Q: The target is an SCP domain-containing protein from the Bacteroidota/Chlorobiota group: MLAEILVALLVTVFSIQEGSHAPIVRHRPDSLEANVVAVVNSVRSDPASFIPAVDRYERHVRSFTKDPTALRRAVLEVRTVLKKLKPLPPLIISDALQAAADLHALDIETYGTMGHIGHDGSDPSTRIAKFGRFTSYGENVTYGHMTAELIVASFLVDEGTPDRGHRKSLLAPNYTAIGVGIGSHVTYSRACVIVVGEP

The starting binder is this nanobody: EVQLVESGGGLVQPGGSLRLSCAASGFSIINPKMAWFRQAPGKEREFVAESRSGRPPRYGASVVGRFTMSRDDSKNTVYLQMNSLRAEDTAVYYCAAFELLGPYVYRGYWGQGTLVTVSS

A model of the two together, with the target as the first chain:
Amino acid sequence: MLAEILVALLVTVFSIQEGSHAPIVRHRPDSLEANVVAVVNSVRSDPASFIPAVDRYERHVRSFTKDPTALRRAVLEVRTVLKKLKPLPPLIISDALQAAADLHALDIETYGTMGHIGHDGSDPSTRIAKFGRFTSYGENVTYGHMTAELIVASFLVDEGTPDRGHRKSLLAPNYTAIGVGIGSHVTYSRACVIVVGEP
Amino acid sequence: EVQLVESGGGLVQPGGSLRLSCAASGFSIINPKMAWFRQAPGKEREFVAESRSGRPPRYGASVVGRFTMSRDDSKNTVYLQMNSLRAEDTAVYYCAAFELLGPYVYRGYWGQGTLVTVSS
Repeated sequence: MLAEILVALLVTVFSIQEGSHAPIVRHRPDSLEANVVAVVNSVRSDPASFIPAVDRYERHVRSFTKDPTALRRAVLEVRTVLKKLKPLPPLIISDALQAAADLHALDIETYGTMGHIGHDGSDPSTRIAKFGRFTSYGENVTYGHMTAELIVASFLVDEGTPDRGHRKSLLAPNYTAIGVGIGSHVTYSRACVIVVGEP
Repeated sequence: EVQLVESGGGLVQPGGSLRLSCAASGFSIINPKMAWFRQAPGKEREFVAESRSGRPPRYGASVVGRFTMSRDDSKNTVYLQMNSLRAEDTAVYYCAAFELLGPYVYRGYWGQGTLVTVSS
């Protein structure tokens, strides 16, 4: 447990310091980053199997949501989506997307950033372009969730985003690549940045 | 068919100036974010400048105050005016367009690049 935490920190720092240099091992087994990738791919391979996790997410956030009606509507909607969705290809960790996700997670940790715009004015297109070229891609950011299941469920339910952009991004059938960055946050304890795309 | 074609690169002395052009076809430059990036051999690609229609350009820290990005909508072309050039500005300069498909979901297009060499 302690050794896994220390190695994860070293890999994150190493990746940030080197920029274009990709580390050999990005995610330790059972790290939060590895678990997020695994949960995303579990949803993509068997969408209906994630429905109980959506229900657990609803129970988890119900007591502190500012809009219970929006939450309930988004949950019912995503349950229908997951029941109908056919299996999707898995997402594979991309060194470029991982570097972009780590860069923004570090910005969040360093500056307390909220959302997708870094302290320097960069958006996801600026950050991803530093490390690679992708035909299409999207970024997802969430705060305050401590487990991979809650993180992924929050993006899929997407109750605070009327166009369901995070849900659509994670379930895009054309995407093949993923990166996951985790950072601490002064207000919300934890932020998770997921970048997905196709070369 | 979408294309971005950079031109105007070349050899220039330190302290000199150069103007790069990026001609776009297959889309209007009004719609996407247009950007310049550069890459020296063995280095990370570096953000240089970006512009959205109706907004002031944003610049990378290493070039702010020396480089100016502009556009000519009638020619569907963006420009990078580079002044006070330094040896460290030596790189291949790339034009890019980032089409917004949804909130923070993008499609990217890139030119082939144009070489700028700053050397005495």

A: All the structures and binding outcomes here are a model's predictions, not laboratory measurements.

Q: Numbering sequentially along each chain, the first mutant changes binder arginine 52 to tyrosine and valine 105 to arginine. What happens?

A: Arg52, in CDR2, starts with a salt bridge to target Asp123, while Val105, in CDR3, only grazes target Tyr137, Gly138 and Tyr175. The mutant ranks higher and becomes the reference for what follows. Tyr52 hardly reaches Asp123, but Arg105 rests against Gly138 and pairs with target Asp163. The new salt bridge may outweigh the lost one, though neither replacement is isolated.

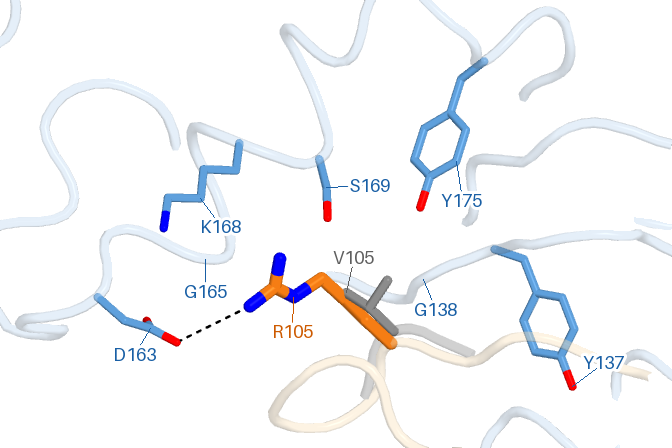
Valine 105 to arginine, with the old side chain gray, the new one orange, and target residues including Gly138 and Asp163 blue. In every panel, a dashed line is a polar contact in that particular model; the text goes by what most predictions agree on, which may be fewer bonds.

Q: What about phenylalanine 98 to methionine, tyrosine 104 to glycine and glycine 108 to histidine, all in CDR3?

A: Phe98 lies against target Ser125 and Ala129, and Tyr104 against target His116 and Pro124. Tyr104 and Gly108 make backbone hydrogen bonds with target Glu139 and Thr135, respectively. The calculation favors this mutant, so all three replacements carry forward. Both backbone bonds survive, Met98 keeps only Ser125, and Gly104 gives up the ring's contacts. His108 touches Thr135 and hydrogen-bonds to target Tyr137, while binder Tyr106 gains a hydrogen bond to target Asp123. The loop may settle better, but the credit cannot be divided.

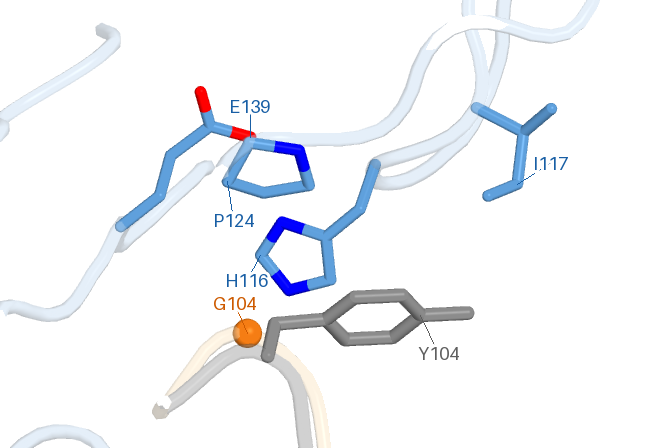
Tyrosine 104 to glycine, beside target His116, Pro124 and Glu139.

Q: How does tyrosine 106 to histidine fare?

A: Besides bonding to target Asp123, this CDR3 tyrosine lies against target Pro124, Ser125 and Tyr137, and pairs with the Tyr137 backbone. The mutant is far inferior by the score, and the reference stands. His106 keeps the backbone bond but loses Asp123 and Pro124, which suggests that the smaller ring cannot span this patch.

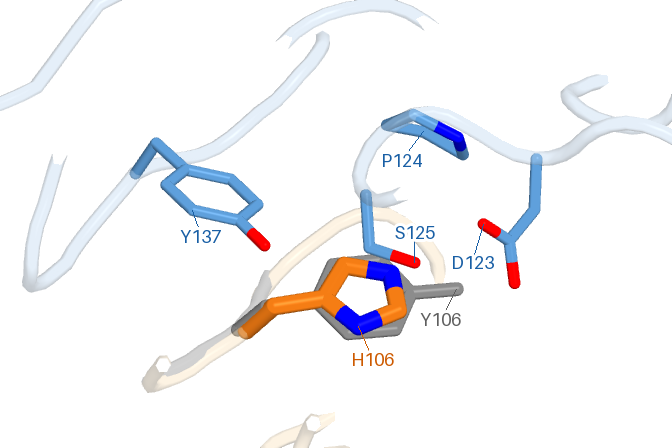
Tyrosine 106 to histidine, among target Asp123, Pro124, Ser125 and Tyr137.

Q: And tyrosine 52 to methionine, arginine 105 to lysine and tyrosine 106 to leucine?

A: Tyr52 brushes target Asp123, and Tyr106 covers the patch just described. Arg105 pairs with target Asp163 and touches target Gly165, near the like charge of target Lys168. This combination ranks far lower and is dropped. The model cannot place the binder reliably, so no new contacts can be read. Losing the Tyr106 ring is a plausible contributor.

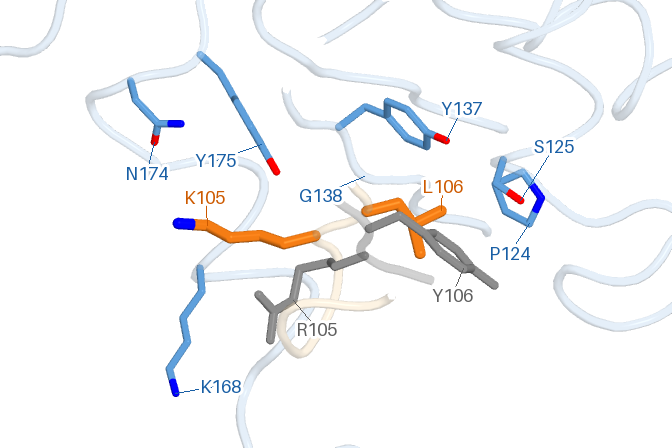
Tyrosine 106 to leucine and arginine 105 to lysine, with target Pro124, Tyr137 and Lys168.

Q: What does glycine 104 to serine do?

A: Gly104 holds target Glu139 through its backbone alone. Serine is predicted to impair binding, so glycine stays. Ser104 keeps that bond and adds one to target His116, but binder Tyr106 loses its hydrogen bond to target Asp123. Even a small side chain here may shift the loop.

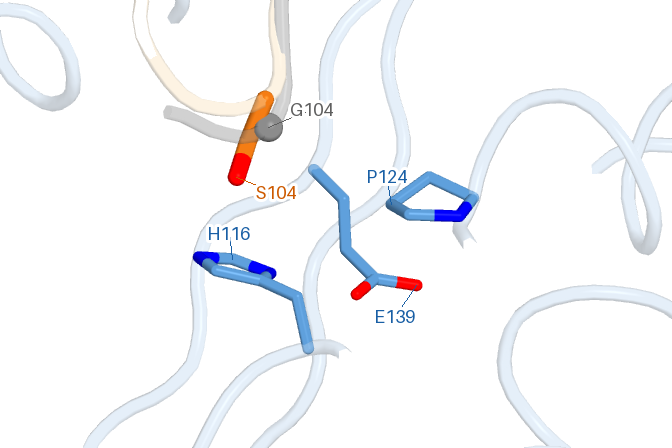
Glycine 104 to serine, near target His116, Pro124 and Glu139.

Q: And histidine 108 to serine?

A: His108 contacts target Thr135 and Tyr137, with a hydrogen bond to each. Serine is superior by the score and enters the reference. It keeps both bonds and the packing against Tyr137, while binder Phe37 now meets target Thr126 and binder Tyr106 presses against target Asp123. A smaller polar group probably allows a closer fit.

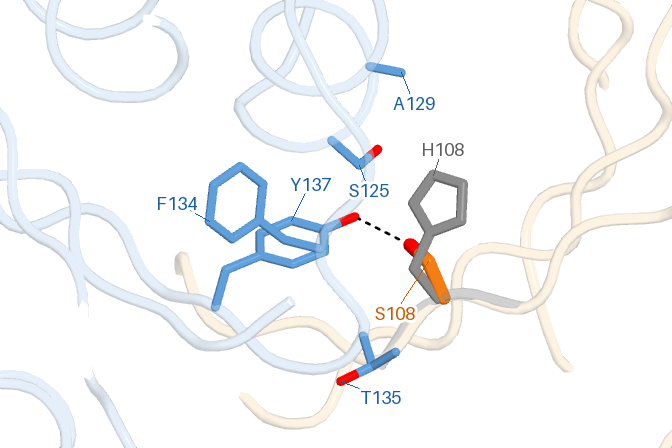
Histidine 108 to serine, beside target Thr135 and Tyr137.

Q: What comes of tyrosine 52 to valine, arginine 58 to lysine and arginine 105 to asparagine?

A: Tyr52 has only its faint contact with target Asp123. Arg58, in CDR2, bonds to the backbone of target Asp120 and touches target Gly121, and Arg105 pairs with target Asp163. The calculation disfavors the mutant, leaving the reference unchanged. Val52 and Lys58 find no lasting partner, Asn105 merely skims the surface, and binder Arg45 stops packing against target Arg133. Losing either replaced arginine could explain the result.

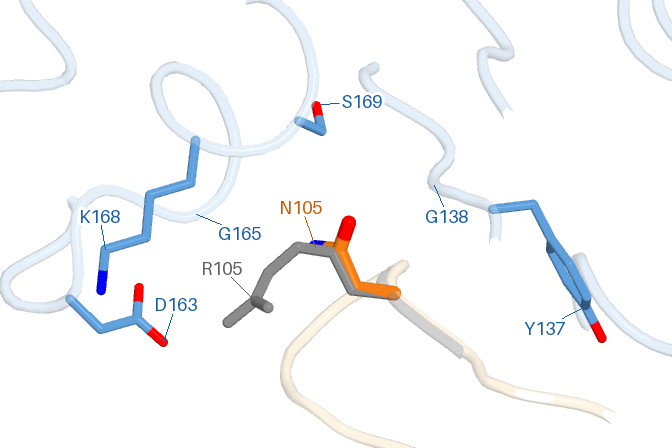
Arginine 105 to asparagine, with target Asp163, Gly165 and Ser169.

Q: What about asparagine 31 to aspartate, in CDR1?

A: Asn31 has no consistent contact with the target. The mutant ranks about level with the reference and is not adopted. Asp31 finds no partner either, so the added charge probably lies outside the interface.

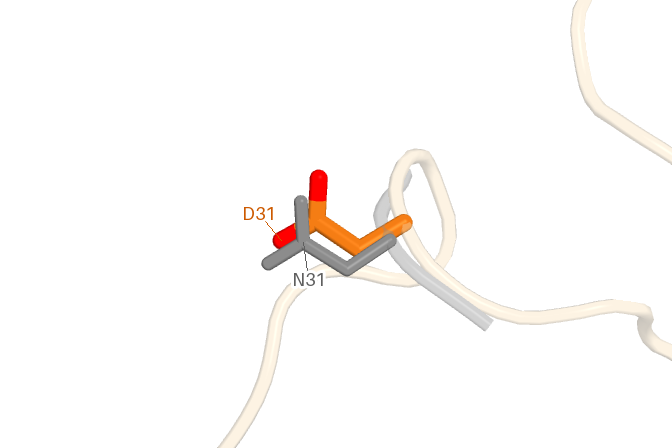
Asparagine 31 to aspartate, with no target residue close enough to draw.

Q: How about methionine 98 to leucine, proline 103 to valine and glycine 104 to tyrosine?

A: Met98 touches target Ser125, Pro103 grazes target His116 and Asp163, and Gly104 bonds to target Glu139. The mutant ranks much lower and is set aside. Leu98 keeps Ser125, Val103 makes a backbone hydrogen bond to Asp163, and Tyr104 adds packing against target His116, Ile117 and Pro124. However, binder Arg105 loses its salt bridge, and binder Phe37 and Tyr106 lose their recently gained contacts. Local gains seem to come at the expense of the wider fit, though no single replacement can be blamed.

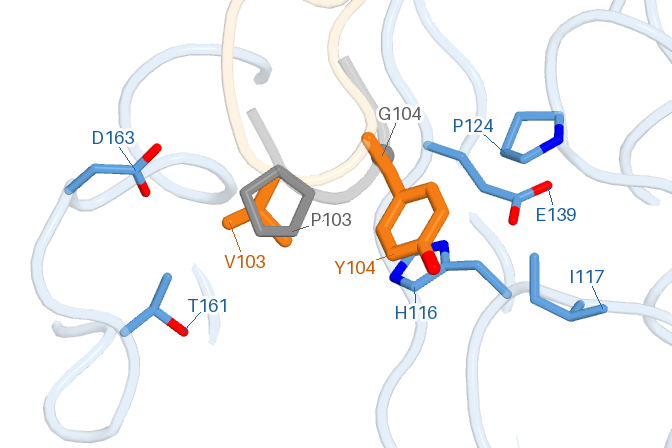
Glycine 104 to tyrosine and proline 103 to valine, near target His116, Pro124 and Asp163.

Q: What follows from lysine 33 to arginine with glycine 102 to proline?

A: Lys33, in CDR1, forms a salt bridge with target Asp123 and hydrogen bonds with target Ser125 and Thr126. Gly102, in CDR3, has no stable contact. The pair is predicted to impair binding severely, and neither is kept. No dependable binding arrangement emerges. Arginine may fit the lysine's site poorly, or proline may distort the loop.

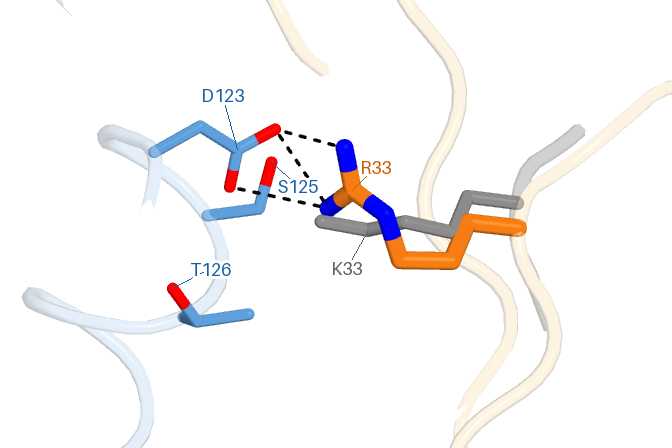
Lysine 33 to arginine, facing target Asp123, Ser125 and Thr126.

Q: And lysine 33 to leucine with tyrosine 106 to leucine?

A: Both original residues engage target Asp123 and Ser125. The calculation strongly disfavors this mutant, so the reference holds. The binder's position is uncertain, but leucine offers neither a charge nor a hydroxyl, and so probably suits this polar patch poorly.

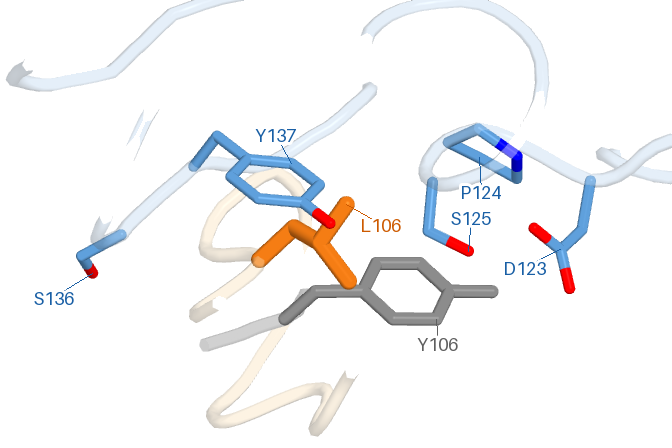
Tyrosine 106 to leucine, laid onto the reference's pose beside target Asp123, Pro124 and Tyr137.

Q: What about lysine 33 to tyrosine, glutamate 50 to tyrosine and tyrosine 106 to methionine?

A: Glu50, in CDR2, joins Lys33 in hydrogen-bonding to target Thr126, while Tyr106 reaches from target Asp123 to Tyr137. By the score the mutant is far inferior, and it is discarded. The model settles on no trustworthy complex. Two new rings may crowd the polar cluster, although the loss of Tyr106 could suffice.

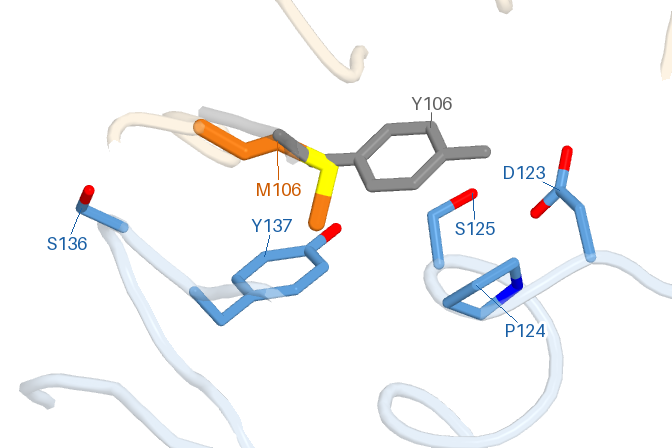
Tyrosine 106 to methionine, overlaid on the reference's pose with target Pro124, Ser125 and Tyr137.

Q: How does tyrosine 106 to glutamine compare?

A: Tyr106 sits against target Asp123, Pro124, Ser125 and Tyr137. Glutamine ranks far lower, so tyrosine remains. Gln106 hydrogen-bonds to Asp123 and the Ser125 backbone and still holds Tyr137, but it misses Pro124, and binder Ser108 no longer packs against Tyr137. Histidine also misses Pro124, which suggests that polar bonds cannot replace the broad surface of tyrosine.

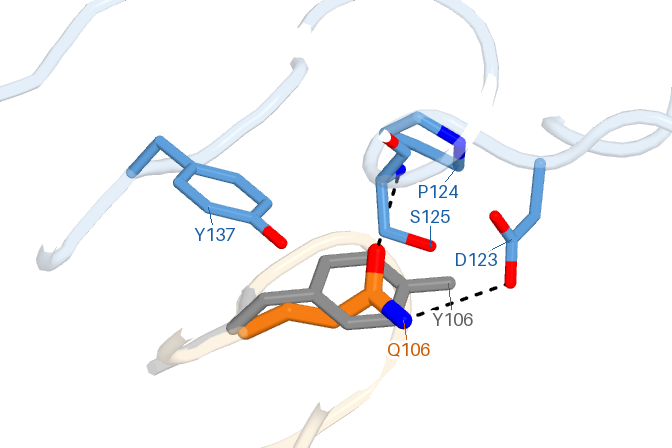
Tyrosine 106 to glutamine, among target Asp123, Pro124, Ser125 and Tyr137.

Q: And lysine 33 to tyrosine with glutamate 50 to serine?

A: Both original residues bond to target Thr126, and Lys33 also holds target Asp123 and Ser125. Binding is predicted to be greatly impaired, and the reference is retained. The binder has no reliable placement despite keeping Tyr106, so the polar cluster appears to matter in itself.

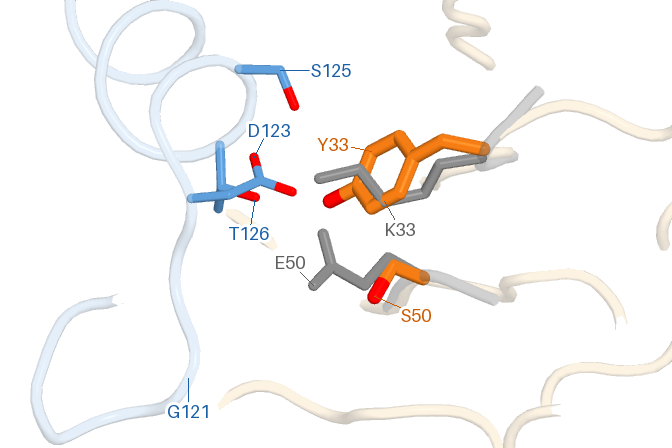
Lysine 33 to tyrosine and glutamate 50 to serine, laid onto the reference's pose near target Asp123, Ser125 and Thr126.

Q: What happens with serine 53 to tyrosine and serine 108 to glycine?

A: Ser53, in CDR2, has no regular target partner, whereas Ser108 bonds to target Thr135 and Tyr137. This mutant is disfavored by the calculation and is not carried forward. Tyr53 gains no lasting contact, and Gly108 keeps only the backbone bond to Thr135. Losing the hold on Tyr137 is the likelier cause.

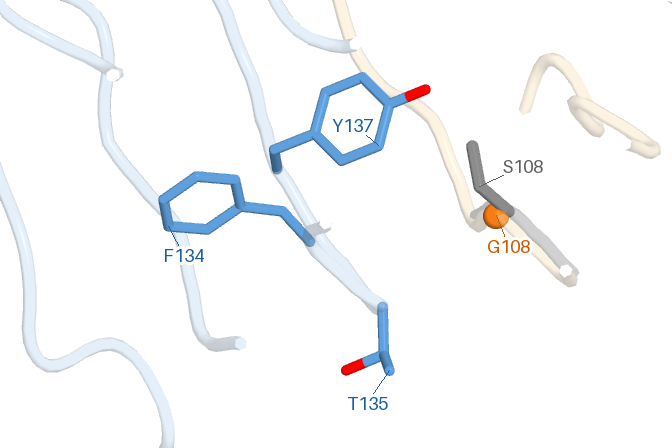
Serine 108 to glycine, beside target Phe134, Thr135 and Tyr137.

Q: And methionine 98 to asparagine with arginine 105 to serine?

A: Met98 touches target Ser125, and Arg105 contacts target Asp163 and Gly165. The mutant ranks lower, so both stay. Asn98 still meets Ser125, but Ser105 makes only glancing contacts, and binder Phe37 loses target Thr126. As with asparagine at 105, the missing salt bridge is a reasonable but unproven explanation.

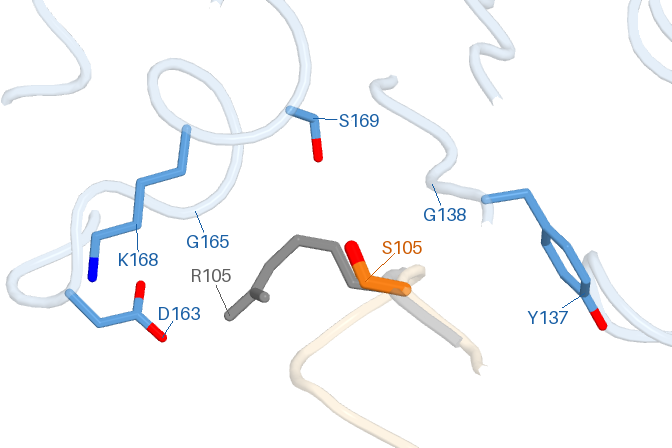
Arginine 105 to serine, with target Tyr137, Gly138 and Asp163.

Q: Which design ranks highest overall?

A: It is the reference carrying Tyr52, Met98, Gly104, Arg105 and Ser108, which ranks far above the start and has a confidently predicted interface: EVQLVESGGGLVQPGGSLRLSCAASGFSIINPKMAWFRQAPGKEREFVAESYSGRPPRYGASVVGRFTMSRDDSKNTVYLQMNSLRAEDTAVYYCAAMELLGPGRYRSYWGQGTLVTVSS

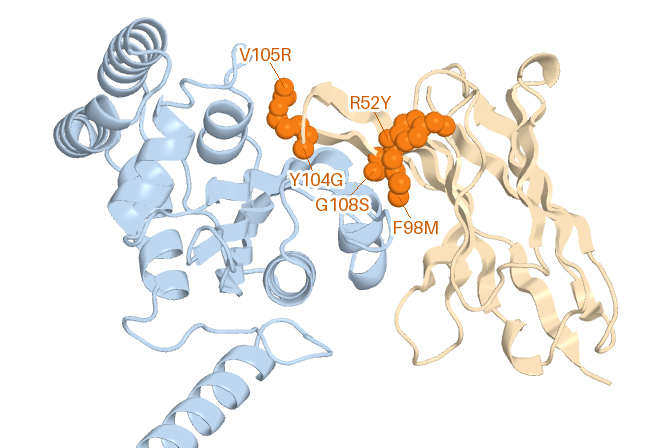
The whole final complex, with the target pale blue, the binder pale orange and the side chains that differ from the start as orange spheres.

Q: What does this target want from a binder?

A: The predictions favor a CDR3 whose backbone at 104, 106 and 108 pairs with the target strand at Glu139, Tyr137 and Thr135. Single replacements give the clearest preferences: glycine over serine at 104, tyrosine far over histidine or glutamine at 106, and a small, hydrogen-bonding serine over histidine at 108.

Combined replacements suggest keeping binder Arg105 opposite target Asp163, binder Lys33 and Glu50 on the polar patch of target Asp123, Ser125 and Thr126, and perhaps binder Arg58 by target Asp120. The binder's framework residues Phe37, Arg45, Phe47 and Trp110 cover the target from Thr126 to Arg133, though no mutant tests them.

The predictions argue against removing the Tyr106 ring, disturbing the Lys33 cluster, or putting a short neutral residue at 105. They also discourage a side chain at 104, where extra contacts come with losses elsewhere in the interface.